# Side-chain requirements of a nanobody against a DUF6922 domain

The target is a bacterial DUF6922 domain-containing protein, and the site is a largely helical surface where aliphatic and aromatic side chains lie among charged and polar ones. A binder must cover the nonpolar patches while accommodating the groups that border them. Every statement here about binding, structures and outcomes alike, comes from computation rather than measurement.

Target sequence: MTKLLKKLFWETNADNINLKKNANQVIEKILELGDIEHVKWMQQNYPQDQVTKVLISSRNLSRRSANFWADYFQVPKNNVICLIRQLQKTQKVLWPY

Starting nanobody (VHH): QVQLVESGGGSVQPGESLRLSCQASGRLSDFIGVAWYRQAPGKQRELVARILIDGTTRYGDSAWGRFTISRDNTRNTVYLQMTSLNVEDTAVYYCNGLIIRRRGRLEPYHYWGRGTQVTVSS

Residues are numbered sequentially along each chain, not by an antibody scheme. In the starting model, the nanobody's CDR1 lies against target I36, K40, W69 and Y72, its CDR2 reaches Q43, Y72 and Q74, and its CDR3 covers L33, R64, F68 and W69. Each variant mutates the running best and is compared with it.

## 1. I100L

Binder I100, in CDR3, rests against the target's aromatic F68 and W69. Moving its branch point one carbon outward with I100L is computed to be favorable, and the variant becomes the running best.

Leucine keeps both aromatic contacts and also reaches target D35. Elsewhere, binder R102 gains a hydrogen bond to the backbone of target L31 and binder L106 packs against target R64, while binder I32 leaves target I36. Because the two isomers are equal in size, the gain probably reflects a better shape match.

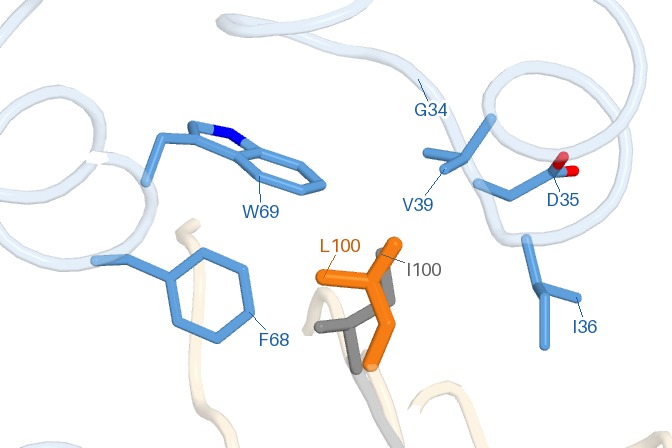
Close-up of I100L, with the old side chain in gray, the new one in orange, and target residues including D35, F68 and W69 in blue. Throughout, dashed lines are the polar contacts of just the one model drawn; the description keeps to bonds found in a majority of the models.

## 2. I53L

In CDR2, binder I53 packs against target I36 and K40. The I53L variant scores above the running best and replaces it.

L53 retains those partners, adds target V39 and forms a backbone hydrogen bond with target Y72. Leucine appears to fill this largely aliphatic patch more fully, and removing the branch next to the main chain may help the backbone approach the tyrosine.

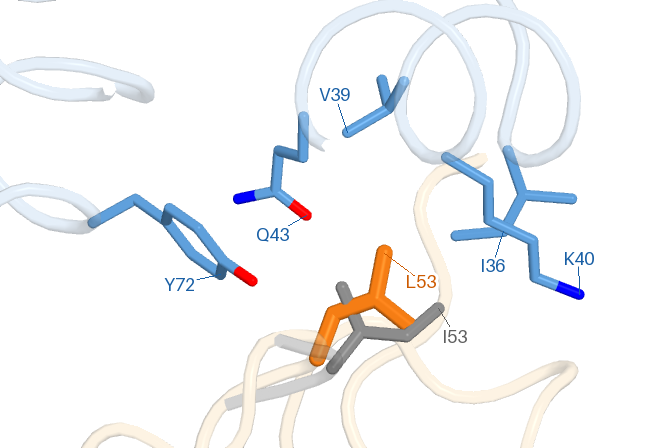
Close-up of I53L with target I36, V39, K40, Q43 and Y72.

## 3. R58N

Binder R58, also in CDR2, lies against target Q74. Substituting the shorter, neutral asparagine gives a predicted gain, so R58N is carried forward with I100L and I53L.

N58 still packs against Q74 and now hydrogen-bonds to it. Binder D54 also picks up contact with target Q43, and binder D30 no longer sits near the like charge of target E37. An amide can both donate and accept hydrogen bonds, which plausibly makes it a better partner for glutamine than a long, flexible cation.

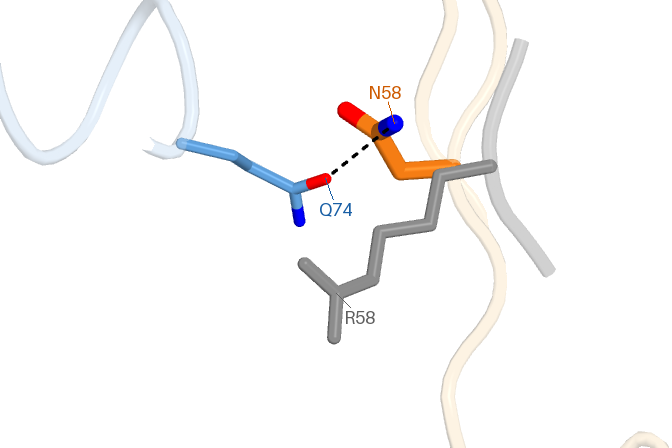
Close-up of R58N with target Q74.

## 4. D30E

Binder D30, in CDR1, only grazes target I36. Lengthening it by one methylene in D30E is predicted to be harmless but brings no gain, and the running best stands.

Glutamate makes the same marginal contact, so the extra reach seems to find no partner. The backbone hydrogen bond from binder S29 to target K40 disappears without evident cost.

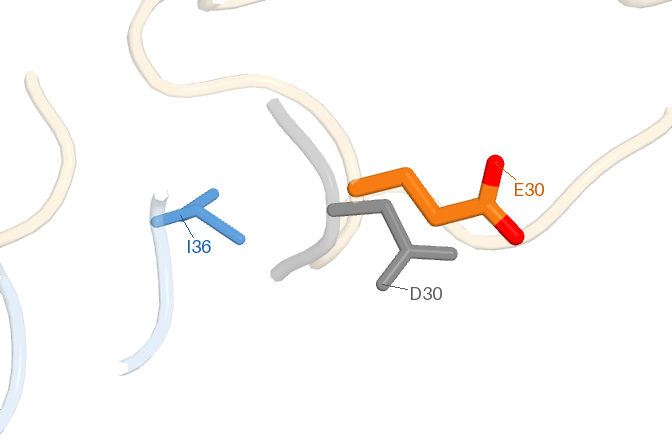
Close-up of D30E with target I36.

## 5. L52D

Binder L52, in CDR2, packs against target Y72. L52D places a carboxylate there, produces a large predicted loss and is discarded.

Aspartate still touches the tyrosine, while binder R50 loses a hydrogen bond to the backbone of target D71. The likely cost is partial burial of a charge against an aromatic ring, where leucine supplied nonpolar surface.

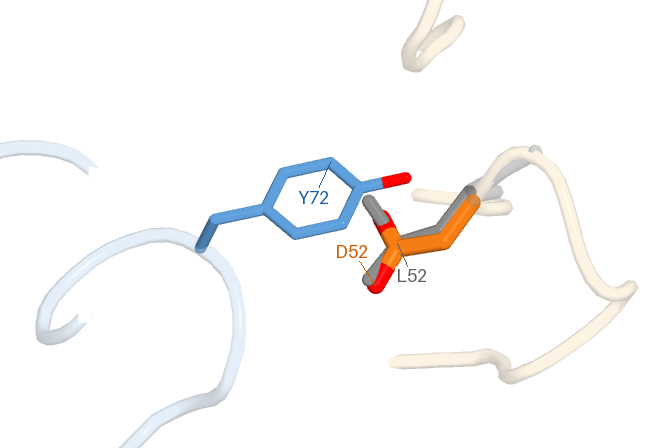
Close-up of L52D with target Y72.

## 6. L52I

L52I replaces the same binder leucine, packed against target Y72, with its isomer. The variant scores level with the running best, which keeps leucine.

Isoleucine maintains the packing, suggesting that aliphatic character and size matter more here than branching. Binder D54 loses contact with target Q43, and the hydrogen bonds from binder N58 to target Q74 and from binder R50 to target D71 lapse. Since that last bond can go without penalty, its loss alone is unlikely to explain L52D.

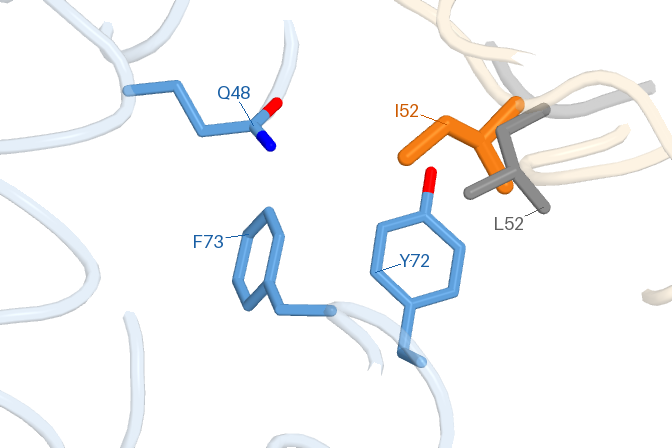
Close-up of L52I with target Q48, Y72 and F73.

## 7. S29L

Binder S29, in CDR1, engages target K40 through a backbone hydrogen bond. Exchanging its small polar side chain for leucine is computed to be neutral, and serine stays.

L29 makes the same bond and adds no packing. A main-chain interaction can be supplied by many residues, which probably accounts for the tolerance.

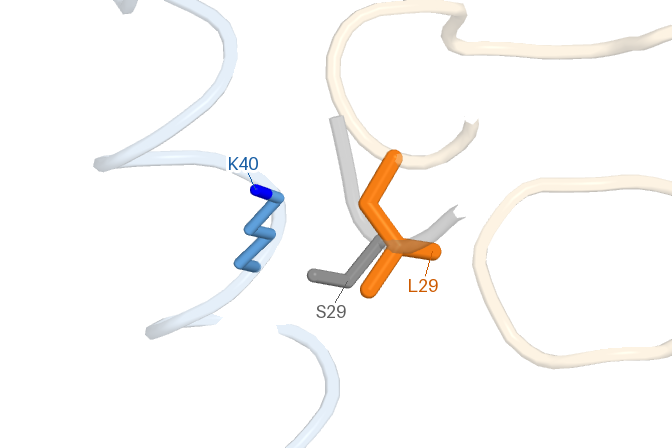
Close-up of S29L with target K40.

## 8. T56Q

Binder T56, in CDR2, has only glancing contact with target Q48. With T56Q there is neither a predicted gain nor a predicted loss, and the mutation is not retained.

The longer glutamine does form a hydrogen bond with Q48. Such a bond at the edge of an interface may do little more than replace bonds to water while restraining a flexible side chain.

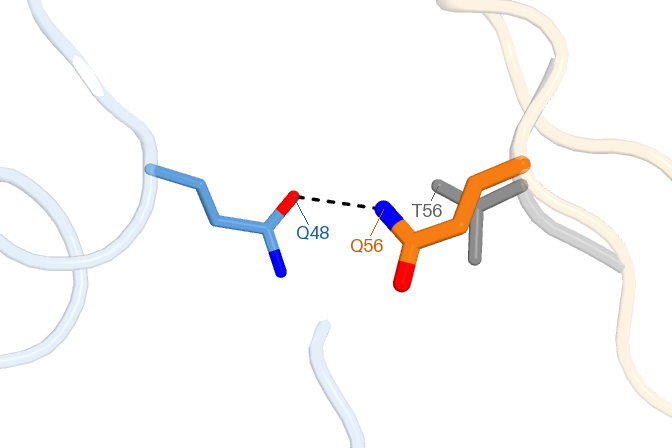
Close-up of T56Q with target Q48.

## 9. F31V

Binder F31, in CDR1, barely reaches target I36. Reducing it to valine is predicted to be very harmful, and the running best is unchanged.

V31 makes similarly faint contact, so direct interactions do not explain the loss. The neighboring binder I32 shifts from target W69 toward I36 and F68, and binder S29 loses its backbone bond to target K40. Position 31 may support the conformation of CDR1 in a way that a small, beta-branched residue cannot.

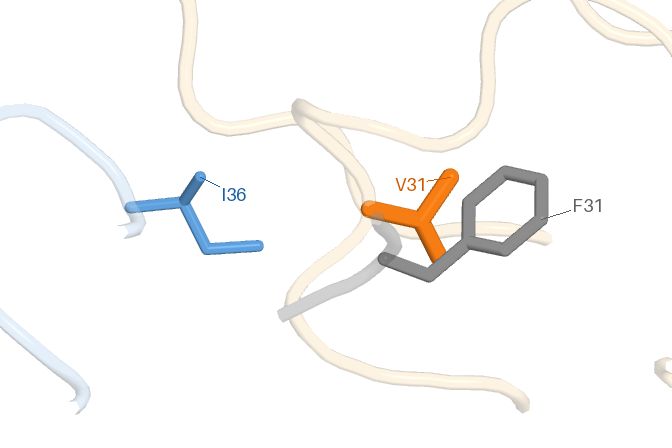
Close-up of F31V with target I36.

## 10. R50A

In the running best, CDR2 residue R50 hydrogen-bonds to the backbone of target D71 and Y72. The truncation R50A scores far below that design and is rejected.

Alanine has no persistent contact with the target. Binder L53 also leaves target I36, which binder I32 now touches, and binder D30 again approaches the like charge of target E37. Arginine's long reach and hydrogen-bond donors suit backbone carbonyls, and removing it probably loosens an anchor that positions the surrounding loops.

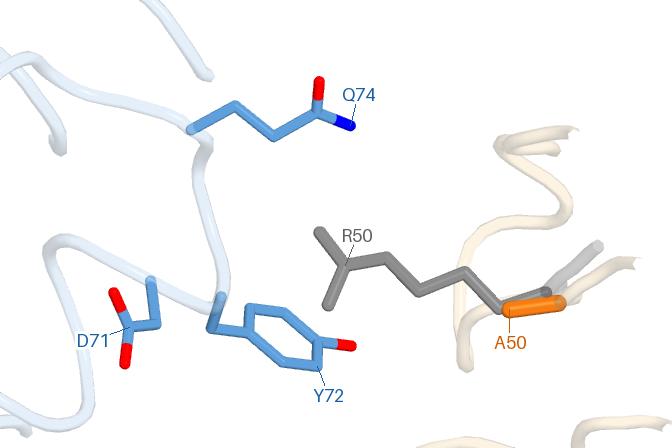
Close-up of R50A with target D71, Y72 and Q74.

## 11. L52F

L52F puts an aromatic ring in place of the binder leucine that contacts target Y72. The mutation is computed to be unfavorable, and leucine remains.

Phenylalanine packs against the tyrosine, but binder R50 loses its bonds to the backbone of both target D71 and Y72, and binder D54 separates from target Q43. The bulkier ring may displace the arginine. Together with L52D and L52I, this suggests a position suited to a medium-sized aliphatic residue.

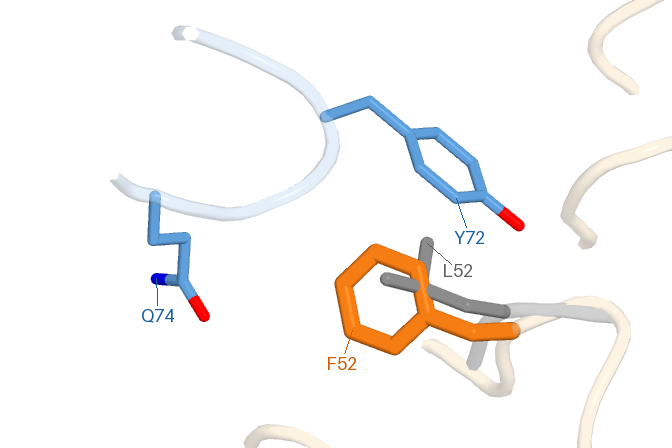
Close-up of L52F with target Y72 and Q74.

## 12. S29N

S29N introduces an amide where binder S29 makes its backbone bond to target K40. The variant scores about the same as the running best and is not adopted.

The bond persists, and binder R50 gains some packing against target Y72. With serine, leucine and asparagine performing alike, this side chain appears to contribute little.

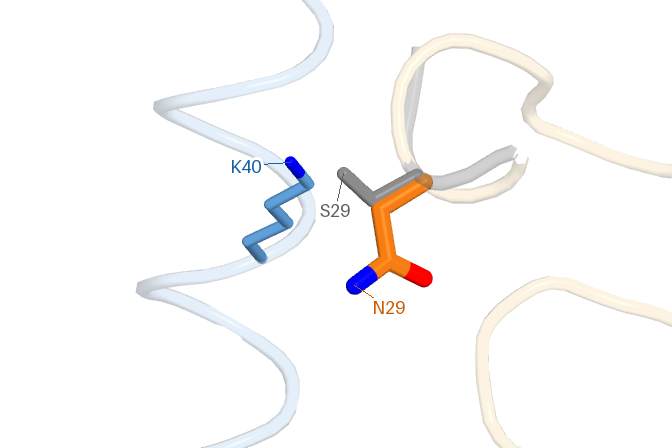
Close-up of S29N with target K40.

## 13. F31L

F31L replaces binder F31, which skims target I36, with a branched aliphatic residue. The change is predicted to be harmless, though no improvement, so phenylalanine is kept.

Leucine touches I36 just as lightly, and the other contacts hold. Aromaticity therefore seems dispensable. The contrast with valine suggests that CDR1 needs sufficient bulk here, or no branch next to the backbone.

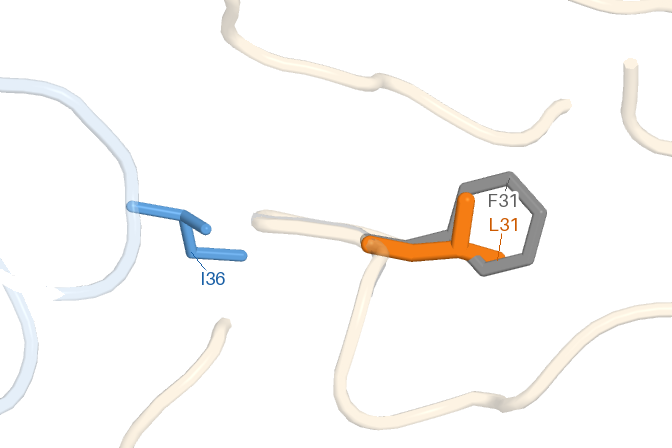
Close-up of F31L with target I36.

## 14. R102E

Binder R102, in CDR3, hydrogen-bonds to the backbone of target L31, E32, L33 and G34 and packs against L33. Reversing its charge with R102E results in a predicted loss, and the variant is set aside.

Glutamate holds no steady target contact. The interface also rearranges: binder R105 leaves target R64, binder R101 and E107 meet target D35 and R64 respectively, and binder R50 forms a salt bridge with target D71. These new contacts do not compensate. A carboxylate is probably repelled by the backbone carbonyls and nearby acidic residues, and offers little nonpolar surface to L33.

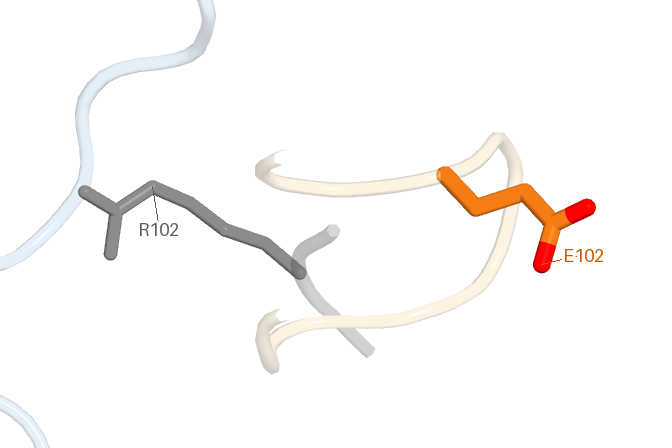
Close-up of R102E, with the previous binder laid onto the new pose and no target residue near enough to draw.

## 15. R102F

R102F exchanges the same binder arginine, bonded to the target backbone from L31 to G34, for a nonpolar ring. This is computed to be neutral, and arginine stays in the running best.

F102 loses the hydrogen bonds but preserves packing against target L33. Binder L106 moves from packing on target R64 to S65, and binder D54 loses target Q43. Positive charge is thus not essential in the model. Hydrophobic contact may substitute for the bonds, whereas glutamate supplies neither.

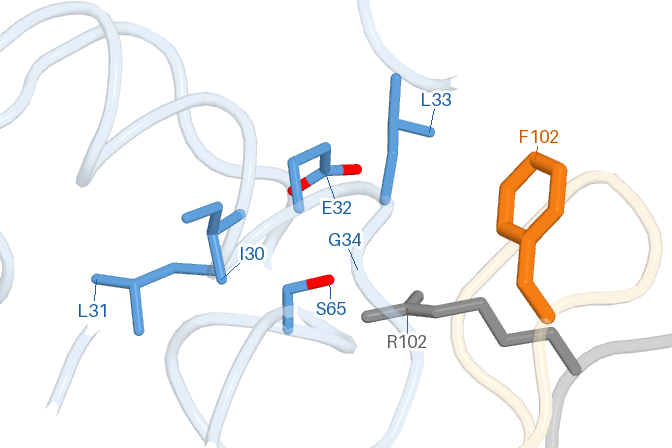
Close-up of R102F with target I30, L31, E32, L33, G34 and S65.

## 16. L106D

Binder L106, in CDR3, packs against target R64 and F68 and makes a backbone hydrogen bond with R64. The L106D variant scores below the running best and is dropped.

Although aspartate could in principle pair with R64, it makes no lasting target contact. Even relief of the like-charge pairing between binder R105 and target R64 does not offset the loss. This part of the target seems to favor nonpolar cover for the phenyl ring and the arginine's aliphatic stem.

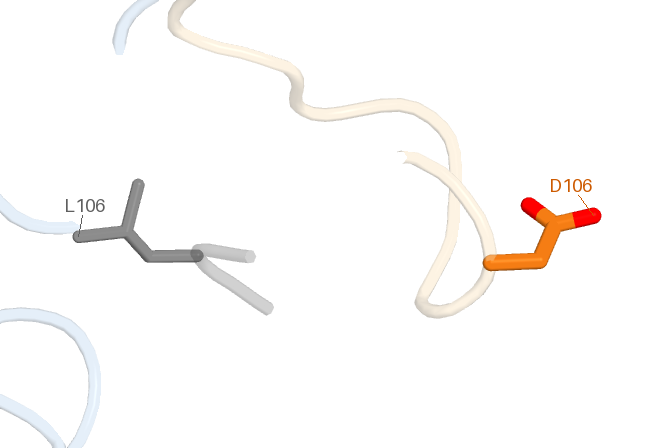
Close-up of L106D, with the previous binder superposed on the new pose and no target residue close enough to show.

## 17. I32F

Binder I32, in CDR1, packs against target W69 and Y72 and forms a backbone hydrogen bond with Y72. Enlarging it to phenylalanine is computed to be strongly unfavorable, and isoleucine is retained.

F32 keeps these interactions and adds target I36, V39 and F68. However, binder L100 loses target D35 and W69, and binder R102 loses its bond to the backbone of target L31. The ring probably intrudes on space used by CDR3, gaining contacts at its neighbors' expense.

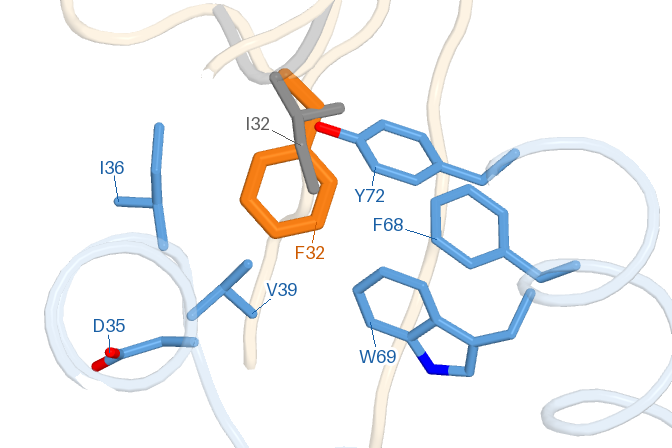
Close-up of I32F with target D35, I36, V39, F68, W69 and Y72.

## 18. L100F

Binder L100 sits against target D35, F68 and W69. Introducing a ring with L100F is predicted to be harmful, and leucine is kept.

F100 retains D35 and W69 but trades F68 for target I36 and V39, while binder L53 loses target I36. The larger residue appears to compete for the patch that CDR2 occupies. Of the side chains tried here, leucine seems to fit the available space best.

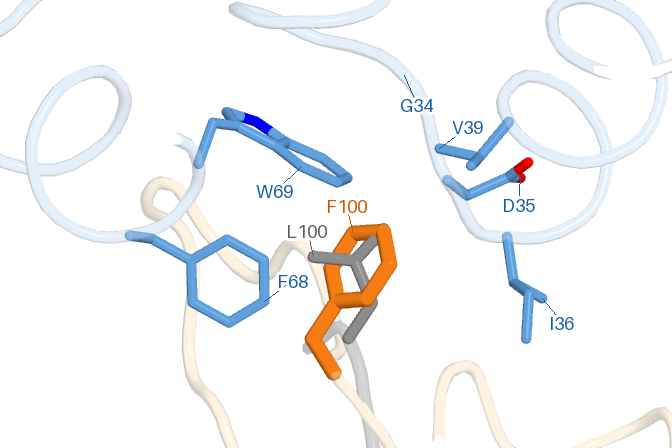
Close-up of L100F with target G34, D35, I36, V39, F68 and W69.

## The resulting design

The best design overall is I53L/R58N/I100L. It is predicted to bind far better than the starting nanobody, with moderate confidence in the modelled interface.

Final sequence: QVQLVESGGGSVQPGESLRLSCQASGRLSDFIGVAWYRQAPGKQRELVARILLDGTTNYGDSAWGRFTISRDNTRNTVYLQMTSLNVEDTAVYYCNGLILRRRGRLEPYHYWGRGTQVTVSS

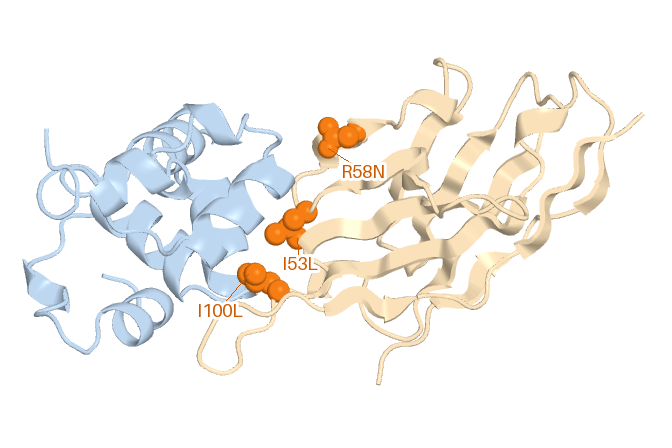
The whole final complex, with the target in pale blue, the binder in pale orange and the side chains that differ from the start as orange spheres.

## What the predictions favor at this site

The interface centers on target I36, V39, F68, W69 and Y72, and the predictions favor covering these with medium-sized aliphatic side chains. On the binder, that means isoleucine at 32, leucine or isoleucine at 52, and leucine at 53, 100 and 106, with L98 and P108 also lying against target F68. Phenylalanine is disfavored at 32, 52 and 100, even where it touches more of the target.

Around this core, the models favor binder R50 for the backbone of target D71 and Y72, and asparagine at 58 for target Q74. Binder position 102 accepts arginine or phenylalanine against target L33. Position 31 accepts phenylalanine or leucine but not valine, despite its minimal target contact, while the substitutions tried at 29, 30 and 56 make little difference. The predictions argue against truncating binder R50 and against placing acidic residues at 52, 102 or 106.